Substitutions in a minibinder against a proteasome beta subunit

The target was proteasome subunit beta from Chlorophyta, possibly a single domain of it.

Target sequence: MDFFVGIKGKDFVLVCSDTSASQSIISIKQDEDKIVPIDDHKVFCIAGEAGDRVNFSEYIIANVRLYALRNGTELNTKSIANYTRGELATALRSSPYHCNLLLAGYDKETGPSLYWLDYLATLSKVNTGGTGYGSYFTLSLFDKMWHPDLTLDEAVAMIDAGIAEVKKRLVVAPPHYILKVVDKDGVRVVKTV

Starting binder sequence: MKSRIDRLEELIKYLASIGFPSEDIEILERALEVLKRIGDEGPEKADKLIDKIADFIERRYRQ

Structure prediction before any mutation:
Amino acid sequence: MDFFVGIKGKDFVLVCSDTSASQSIISIKQDEDKIVPIDDHKVFCIAGEAGDRVNFSEYIIANVRLYALRNGTELNTKSIANYTRGELATALRSSPYHCNLLLAGYDKETGPSLYWLDYLATLSKVNTGGTGYGSYFTLSLFDKMWHPDLTLDEAVAMIDAGIAEVKKRLVVAPPHYILKVVDKDGVRVVKTV
Amino acid sequence: MKSRIDRLEELIKYLASIGFPSEDIEILERALEVLKRIGDEGPEKADKLIDKIADFIERRYRQ
Repeated sequence: MDFFVGIKGKDFVLVCSDTSASQSIISIKQDEDKIVPIDDHKVFCIAGEAGDRVNFSEYIIANVRLYALRNGTELNTKSIANYTRGELATALRSSPYHCNLLLAGYDKETGPSLYWLDYLATLSKVNTGGTGYGSYFTLSLFDKMWHPDLTLDEAVAMIDAGIAEVKKRLVVAPPHYILKVVDKDGVRVVKTV
Repeated sequence: MKSRIDRLEELIKYLASIGFPSEDIEILERALEVLKRIGDEGPEKADKLIDKIADFIERRYRQ
């Protein structure tokens, strides 16, 4: 079970994941980095059926990189969001990919963006979002705390509050988390919990 | 700023990491070496080779 949340700030997107790598009751790793790079300024967070997550993410990322090879430039975040939605929609006609996603990116022309997608091919551009185990408990808290001039320090404080809420509400909550920022300088770790 | 050589090299590494057949990876590595030898001498030649490489990869995903 994976926990993902994201917050769009003024000039960045902050994403958070748990770091527990497990497919069963046995934890294999406590420091697993689950935030999947697409390119130097864009990441996916993907929750759902294990095979579907891997197959879908690998397919999307390969085709995004193939586009960049053909055209000499990367797709922007909005284009990746719409492409991903189109592929989810196509899959609904035959064999759906049972996965839900956050897409976080920074584009030179349009700045930071955060998208939420579900397996039914719903696409929303959002200021805060979550997917996966326990993320539901953060939604109203983030909605209340969010404002358009949010600084990175404020966004980190929001994530810390969200983690505290998850730990309060779940009997067995993930113990450790990694926070990454996506901004004009790319993707980097800003905190581990 | 990434060159087309850099992008192809990164893409080959990615495809290998997700389990593309080793014989296909070998074909792509040879194509990378040809692209490197073309360099700046034949930009139209390089563009055509890139298109052929991309078509090869795309066919593997559509099958």

However plausible, the structures and binding effects reported here were computed and not measured.

The first candidate carried Leu11→Phe, in the binder's first helix. Taken on its own, this substitution appeared to favor binding in the predictions. Leucine had rested against target Leu66, whereas phenylalanine also reached Ala62 and Arg65, so the ring may have covered more of the target helix. Elsewhere, binder Arg4 gained hydrogen bonds to the backbone of target Leu69 and Arg70. The candidate became the running best.

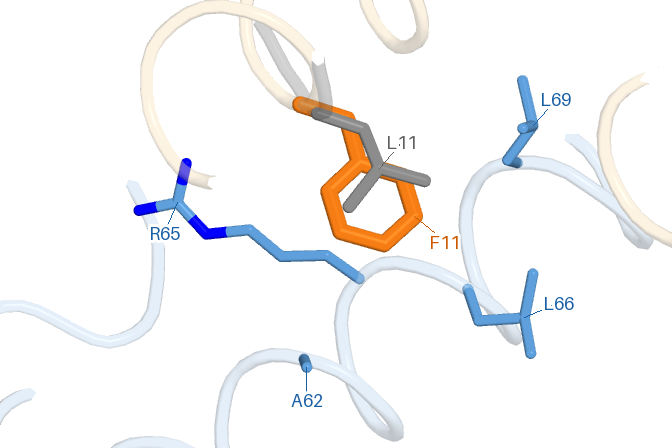
Leu11→Phe beside target Ala62, Arg65, Leu66 and Leu69, with the old side chain in gray, the new one in orange and target residues in blue. Here and below, any dashes link polar atoms that lie close in one sampled model; a bond that most other predictions lack is treated as absent in the text.

Next came Asp55→Glu, in the binder's third helix. In the model, this variant looked like a far worse binder than the running best. Aspartate had formed a salt bridge with target Arg70, but glutamate only grazed that residue, and binder Arg4 lost its hydrogen bond to target Leu69. Since the charge was unchanged, the extra methylene probably put the carboxylate out of position. Asp55 was retained.

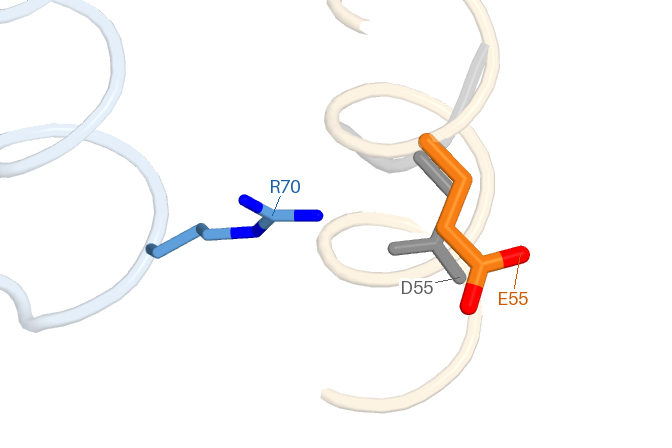
Asp55→Glu with target Arg70.

The Phe20→Met variant, altered in the loop after the binder's first helix, was predicted to be about the same as the running best in binding. Neither side chain made lasting contact with the target, which may explain the tolerance. The backbone hydrogen bonds made by binder Arg4 disappeared at no evident cost. The substitution was not carried forward.

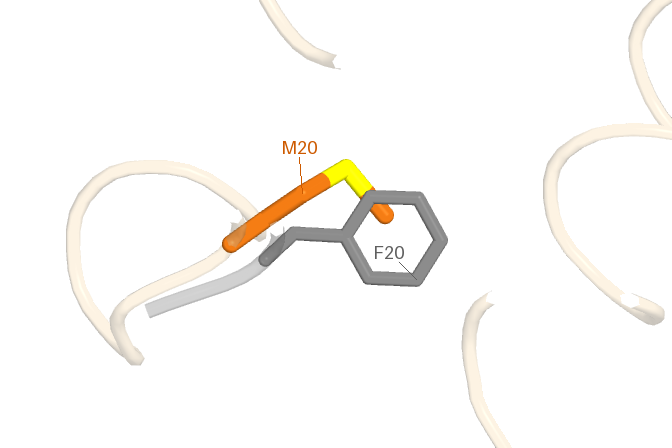
Phe20→Met, with no target residue near enough to be drawn.

Computationally, the binder carrying Leu8→Phe in its first helix bound unfavorably compared with the running best. Both side chains lay against target Leu69. Binder Phe11 now touched Leu69 too, while Arg4 lost its hydrogen bonds. The ring reached no new partner and may have been an awkward fit where leucine sufficed, though the contacts did not settle the cause. Leu8 stayed.

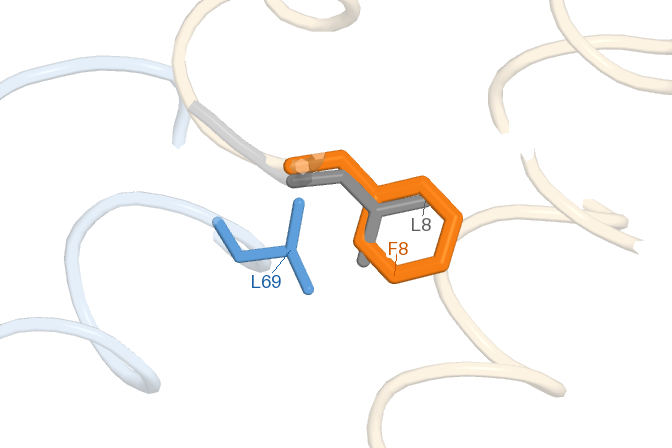
Leu8→Phe with target Leu69.

Taken on its own, Lys13→Glu, also in the first helix, appeared to be binding-neutral in the calculations. Neither residue engaged the target consistently, so the reversed charge presumably had little to act on. Binder Arg7 gained some packing against target Glu74, without apparent benefit. The running best was unchanged.

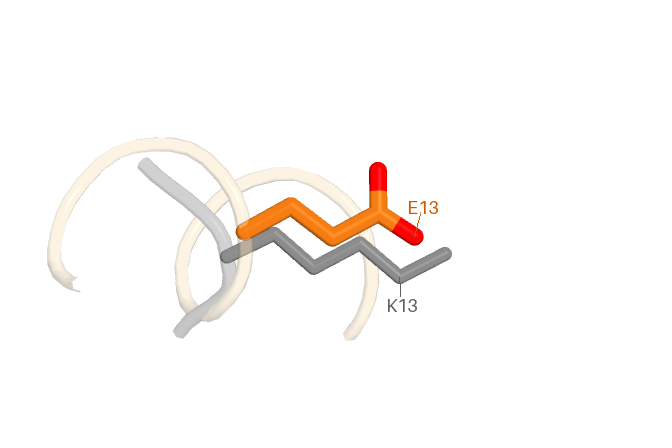
Lys13→Glu, with no target residue within drawing range.

The Tyr14→His/Ile50→Val variant, changed in the first and third helices, looked like a much worse binder than the running best when modelled. Tyrosine had spanned target Ile61, Ala62 and Arg65, and the smaller, more polar histidine no longer reached Ala62. Valine kept the contact that isoleucine had made with target Leu69, though with less nonpolar surface to offer. Binder Arg4 also lost its hydrogen bonds. Thinner packing was a plausible cause, but the loss could not be assigned to either substitution, and both were dropped.

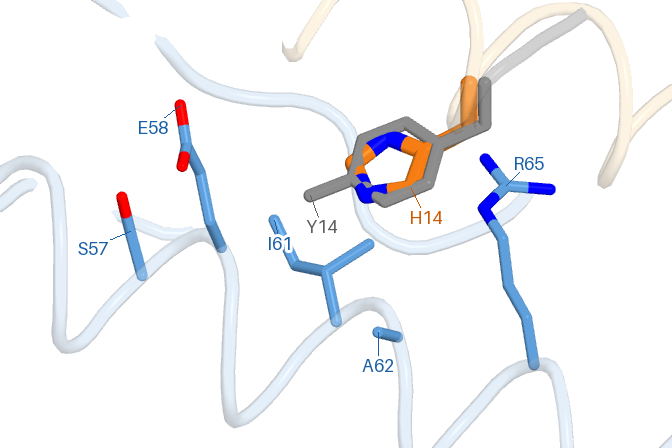
Tyr14→His with target Ser57, Glu58, Ile61, Ala62 and Arg65.

The Ala54→Trp variant, altered in the third helix, was computed to be a far weaker binder than the running best. Alanine had sat against target Arg70. With tryptophan, the binder could not be placed reliably on the target, so no new contacts could be read. The likeliest explanation was that the helices approached too closely here to admit an indole ring. Ala54 was kept.

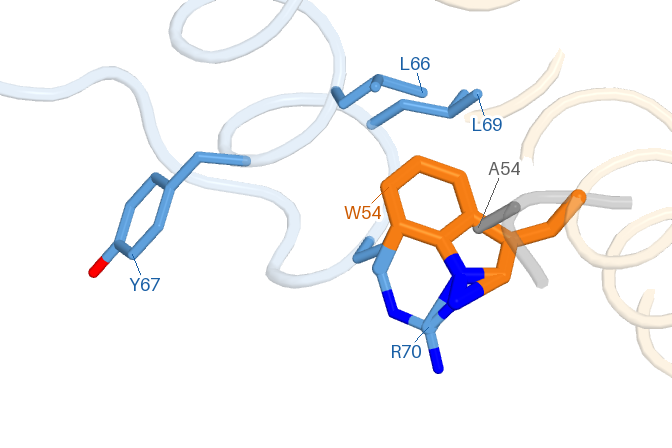
Ala54→Trp with target Leu66, Tyr67, Leu69 and Arg70.

Computationally, the binder carrying Arg4→Tyr/Arg62→Val, at opposite ends of its chain, compared unfavorably with the running best. Arg4 had donated hydrogen bonds to the backbone of target Leu69 and Arg70 and leaned on Gly72, whereas tyrosine only brushed Leu69. At binder position 62, a marginal contact with target Tyr59 gave way to valine packing against Asn63. Arginine suits the exposed carbonyls at the end of a helix, so losing Arg4 may have mattered, but the substitutions were not tested apart. Neither was adopted.

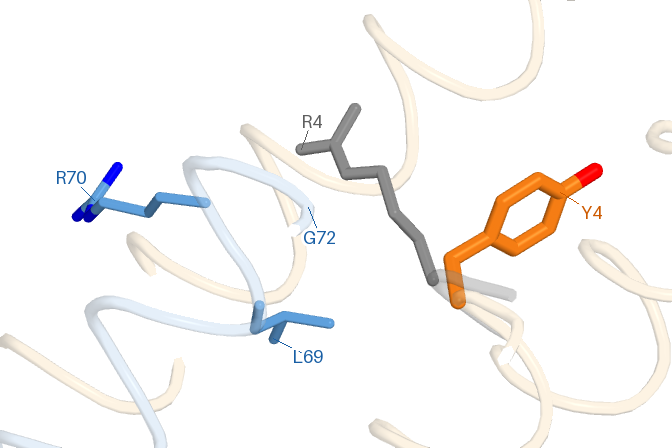
Arg4→Tyr with target Leu69, Arg70 and Gly72.

Taken on its own, Glu58→Ile in the binder's third helix appeared to disfavor predicted binding strongly. Glutamate had both packed against target Leu66 and formed a salt bridge with Arg70, and isoleucine kept only the packing. Binder Asp51 picked up a bridge to Arg70, while Ile57 lost contact with target Leu66 and Arg4 lost its hydrogen bonds. The result suggested that a carboxylate was needed at this position and that one farther along the helix could not stand in. The binder kept Glu58.

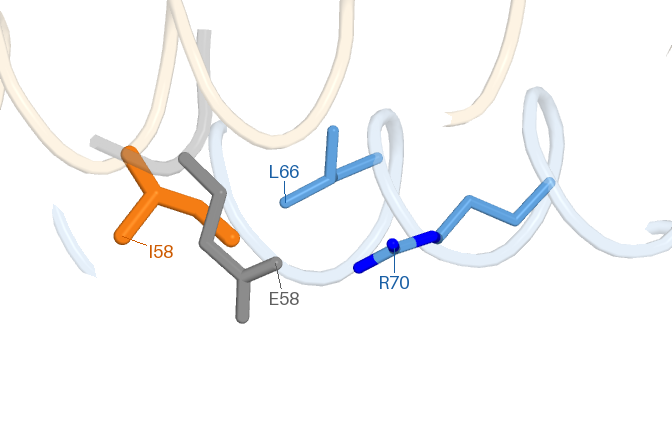
Binder Glu58→Ile with target Leu66 and Arg70.

The Tyr61→Leu variant, changed near the end of the third helix, looked like a better binder than the running best in the predictions. Tyrosine had hydrogen-bonded to the backbone of target Glu58 and packed against Tyr59 and Ala62. Leucine retained only the Ala62 contact, and the hydrogen bonds from binder Arg4 were lost as well. The contacts therefore did not explain the gain, although a compact aliphatic side chain may have settled more easily against the target helix. This became the running best, carrying Phe11 and Leu61.

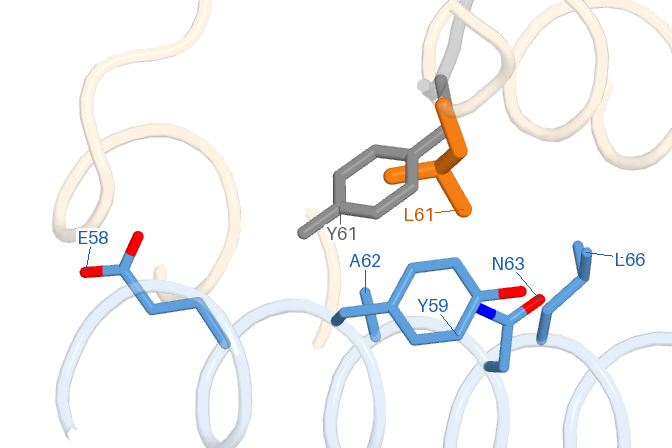
Tyr61→Leu with target Glu58, Tyr59, Ala62, Asn63 and Leu66.

The Ile18→Phe/Glu58→Lys variant, altered in the first and third helices, was predicted to be a far weaker binder than the running best. Phenylalanine lay against target Glu58, as isoleucine had. At the binder's own position 58, lysine still touched target Leu66 and added a hydrogen bond to Asn63, but the salt bridge to Arg70 was gone and a like charge stood in its place. This agreed with the Glu58→Ile result, though a contribution from Phe18 could not be excluded. Both substitutions were discarded.

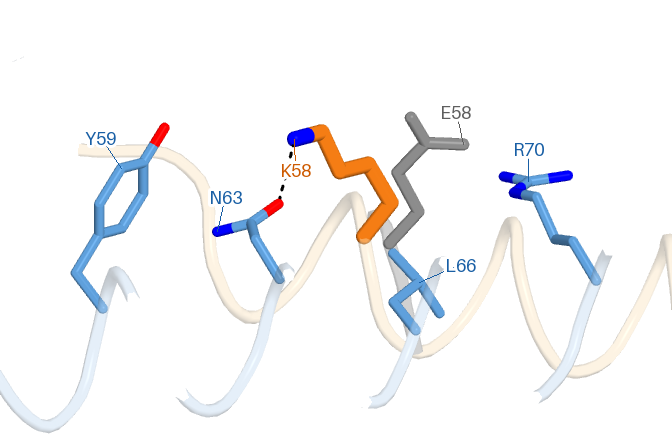
Binder Glu58→Lys with target Tyr59, Asn63, Leu66 and Arg70.

Computationally, the binder carrying Arg62→Asn, at the tip of its third helix, bound comparably to the running best. Neither residue held a stable contact with the target, and binder Arg7 merely traded packing on target Leu69 for Thr73. This tolerance hinted that Arg4→Tyr had been the costly half of the earlier pair, although valine and asparagine need not behave alike. Arg62 remained.

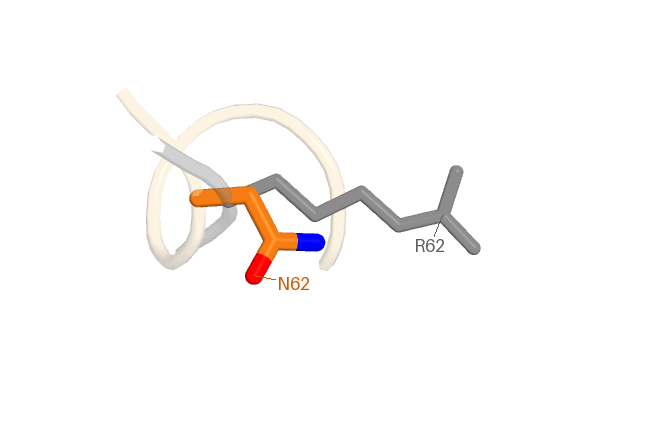
Arg62→Asn, with no target residue close enough to be shown.

Taken on its own, Ile18→Lys, at the end of the first helix, appeared to disfavor binding in the model. Both side chains packed against target Glu58, and despite the opposite charges, lysine formed no salt bridge with it. Isoleucine may have served as a nonpolar cover for the glutamate's methylenes, a job less suited to a flexible, charged chain. Ile18 was retained.

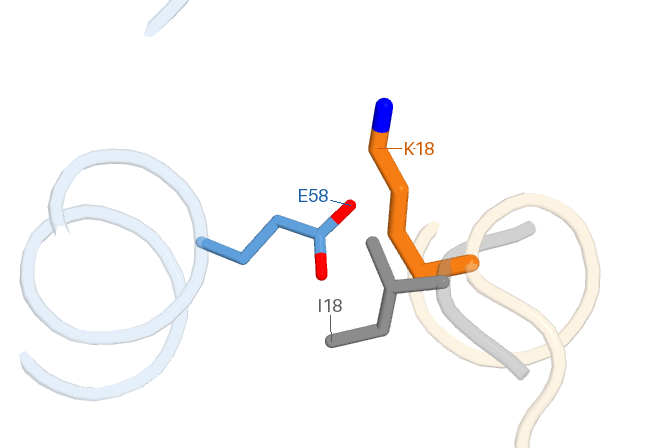
Ile18→Lys with target Glu58.

The Phe11→Leu variant, which restored the starting residue, looked like neither a better nor a worse binder than the running best by prediction. Phenylalanine had by now been touching target Ala62, Arg65, Leu66 and Leu69, while leucine reached only Arg65 and Leu66. The ring's earlier advantage thus did not reappear with Leu61 present. Both binder Phe11 and Leu61 met target Ala62, so their effects may have overlapped, but the contacts alone did not account for the tie. Phe11 stayed.

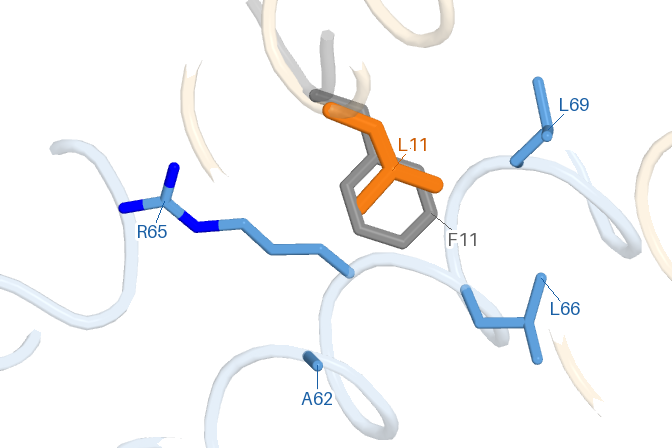
Phe11→Leu with target Ala62, Arg65, Leu66 and Leu69.

The Arg7→Tyr/Leu35→Ala variant, changed in the first and second helices, was predicted to be a stronger binder than the running best. Arg7 had packed against target Ala68, Leu69 and Gly72, with a hydrogen bond to the Gly72 backbone and a salt bridge to Glu74. Tyrosine gave up those polar links and the Leu69 contact, and lay along Ala68, Gly72, Thr73 and Glu74. Binder Lys2 took over the bridge to Glu74, Arg4 regained its hydrogen bonds, and Ile57 lost contact with target Leu66. A flat ring may have suited this loop, especially with lysine supplying the charge. Position 35 had no persistent target contact before or after, but an indirect effect was possible, so neither substitution could be credited alone. Both were carried forward.

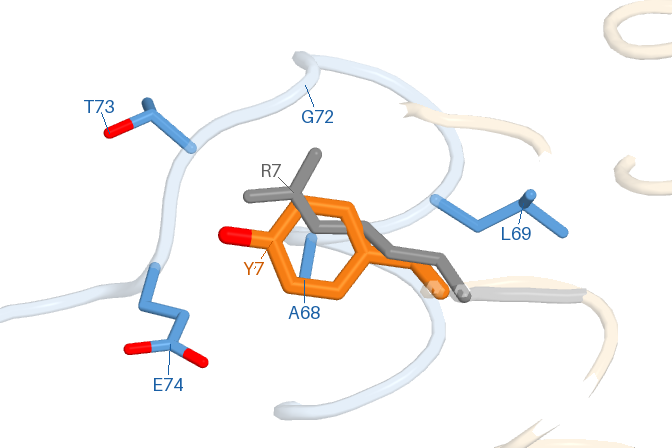
Arg7→Tyr with target Ala68, Leu69, Gly72, Thr73 and Glu74.

That candidate was the best overall, differing from the start by Arg7→Tyr/Leu11→Phe/Leu35→Ala/Tyr61→Leu. It was predicted to bind far better than the starting design, and its interface was modelled with confidence.

Final binder sequence: MKSRIDYLEEFIKYLASIGFPSEDIEILERALEVAKRIGDEGPEKADKLIDKIADFIERRLRQ

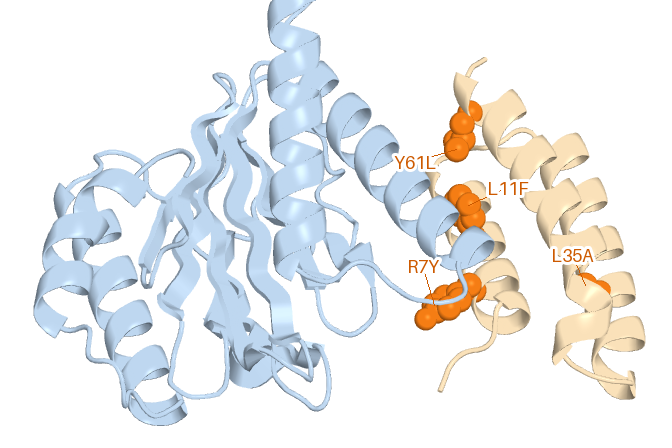
The whole final complex, with the target in pale blue, the binder in pale orange and the side chains that differ from the start as orange spheres.

For this target, the predictions favored a pair of binder helices presenting nonpolar side chains to the helical stretch from target Glu58 to Arg70. On the binder, that meant Leu8 and Ile50 against target Leu69, Phe11 over Leu66 and its neighbors, Tyr14 across Ile61, Ala62 and Arg65, Ile18 against Glu58, and Leu61 against Ala62. Leucine did about as well at position 11 once Leu61 was present. Near target Arg70, they favored a small residue at binder position 54 and carboxylates of the right reach, Asp55 and Glu58.

At the loop following the target helix, the favored design had binder Tyr7, tested only together with Ala35, and Lys2 bridging to target Asp40 and Glu74. Binder Arg4 seemed worth keeping, though its hydrogen bonds came and went without consistently tracking the outcome. Binder Glu10 remained near the like charge of target Asp40 and was never varied, while positions 13, 20 and 62 each tolerated a substitution without gain. The predictions argued most strongly against bulk at binder position 54, lengthening Asp55, removing the charge at 58, and shrinking 14 and 50 together. They also disfavored phenylalanine at 8 and lysine at 18.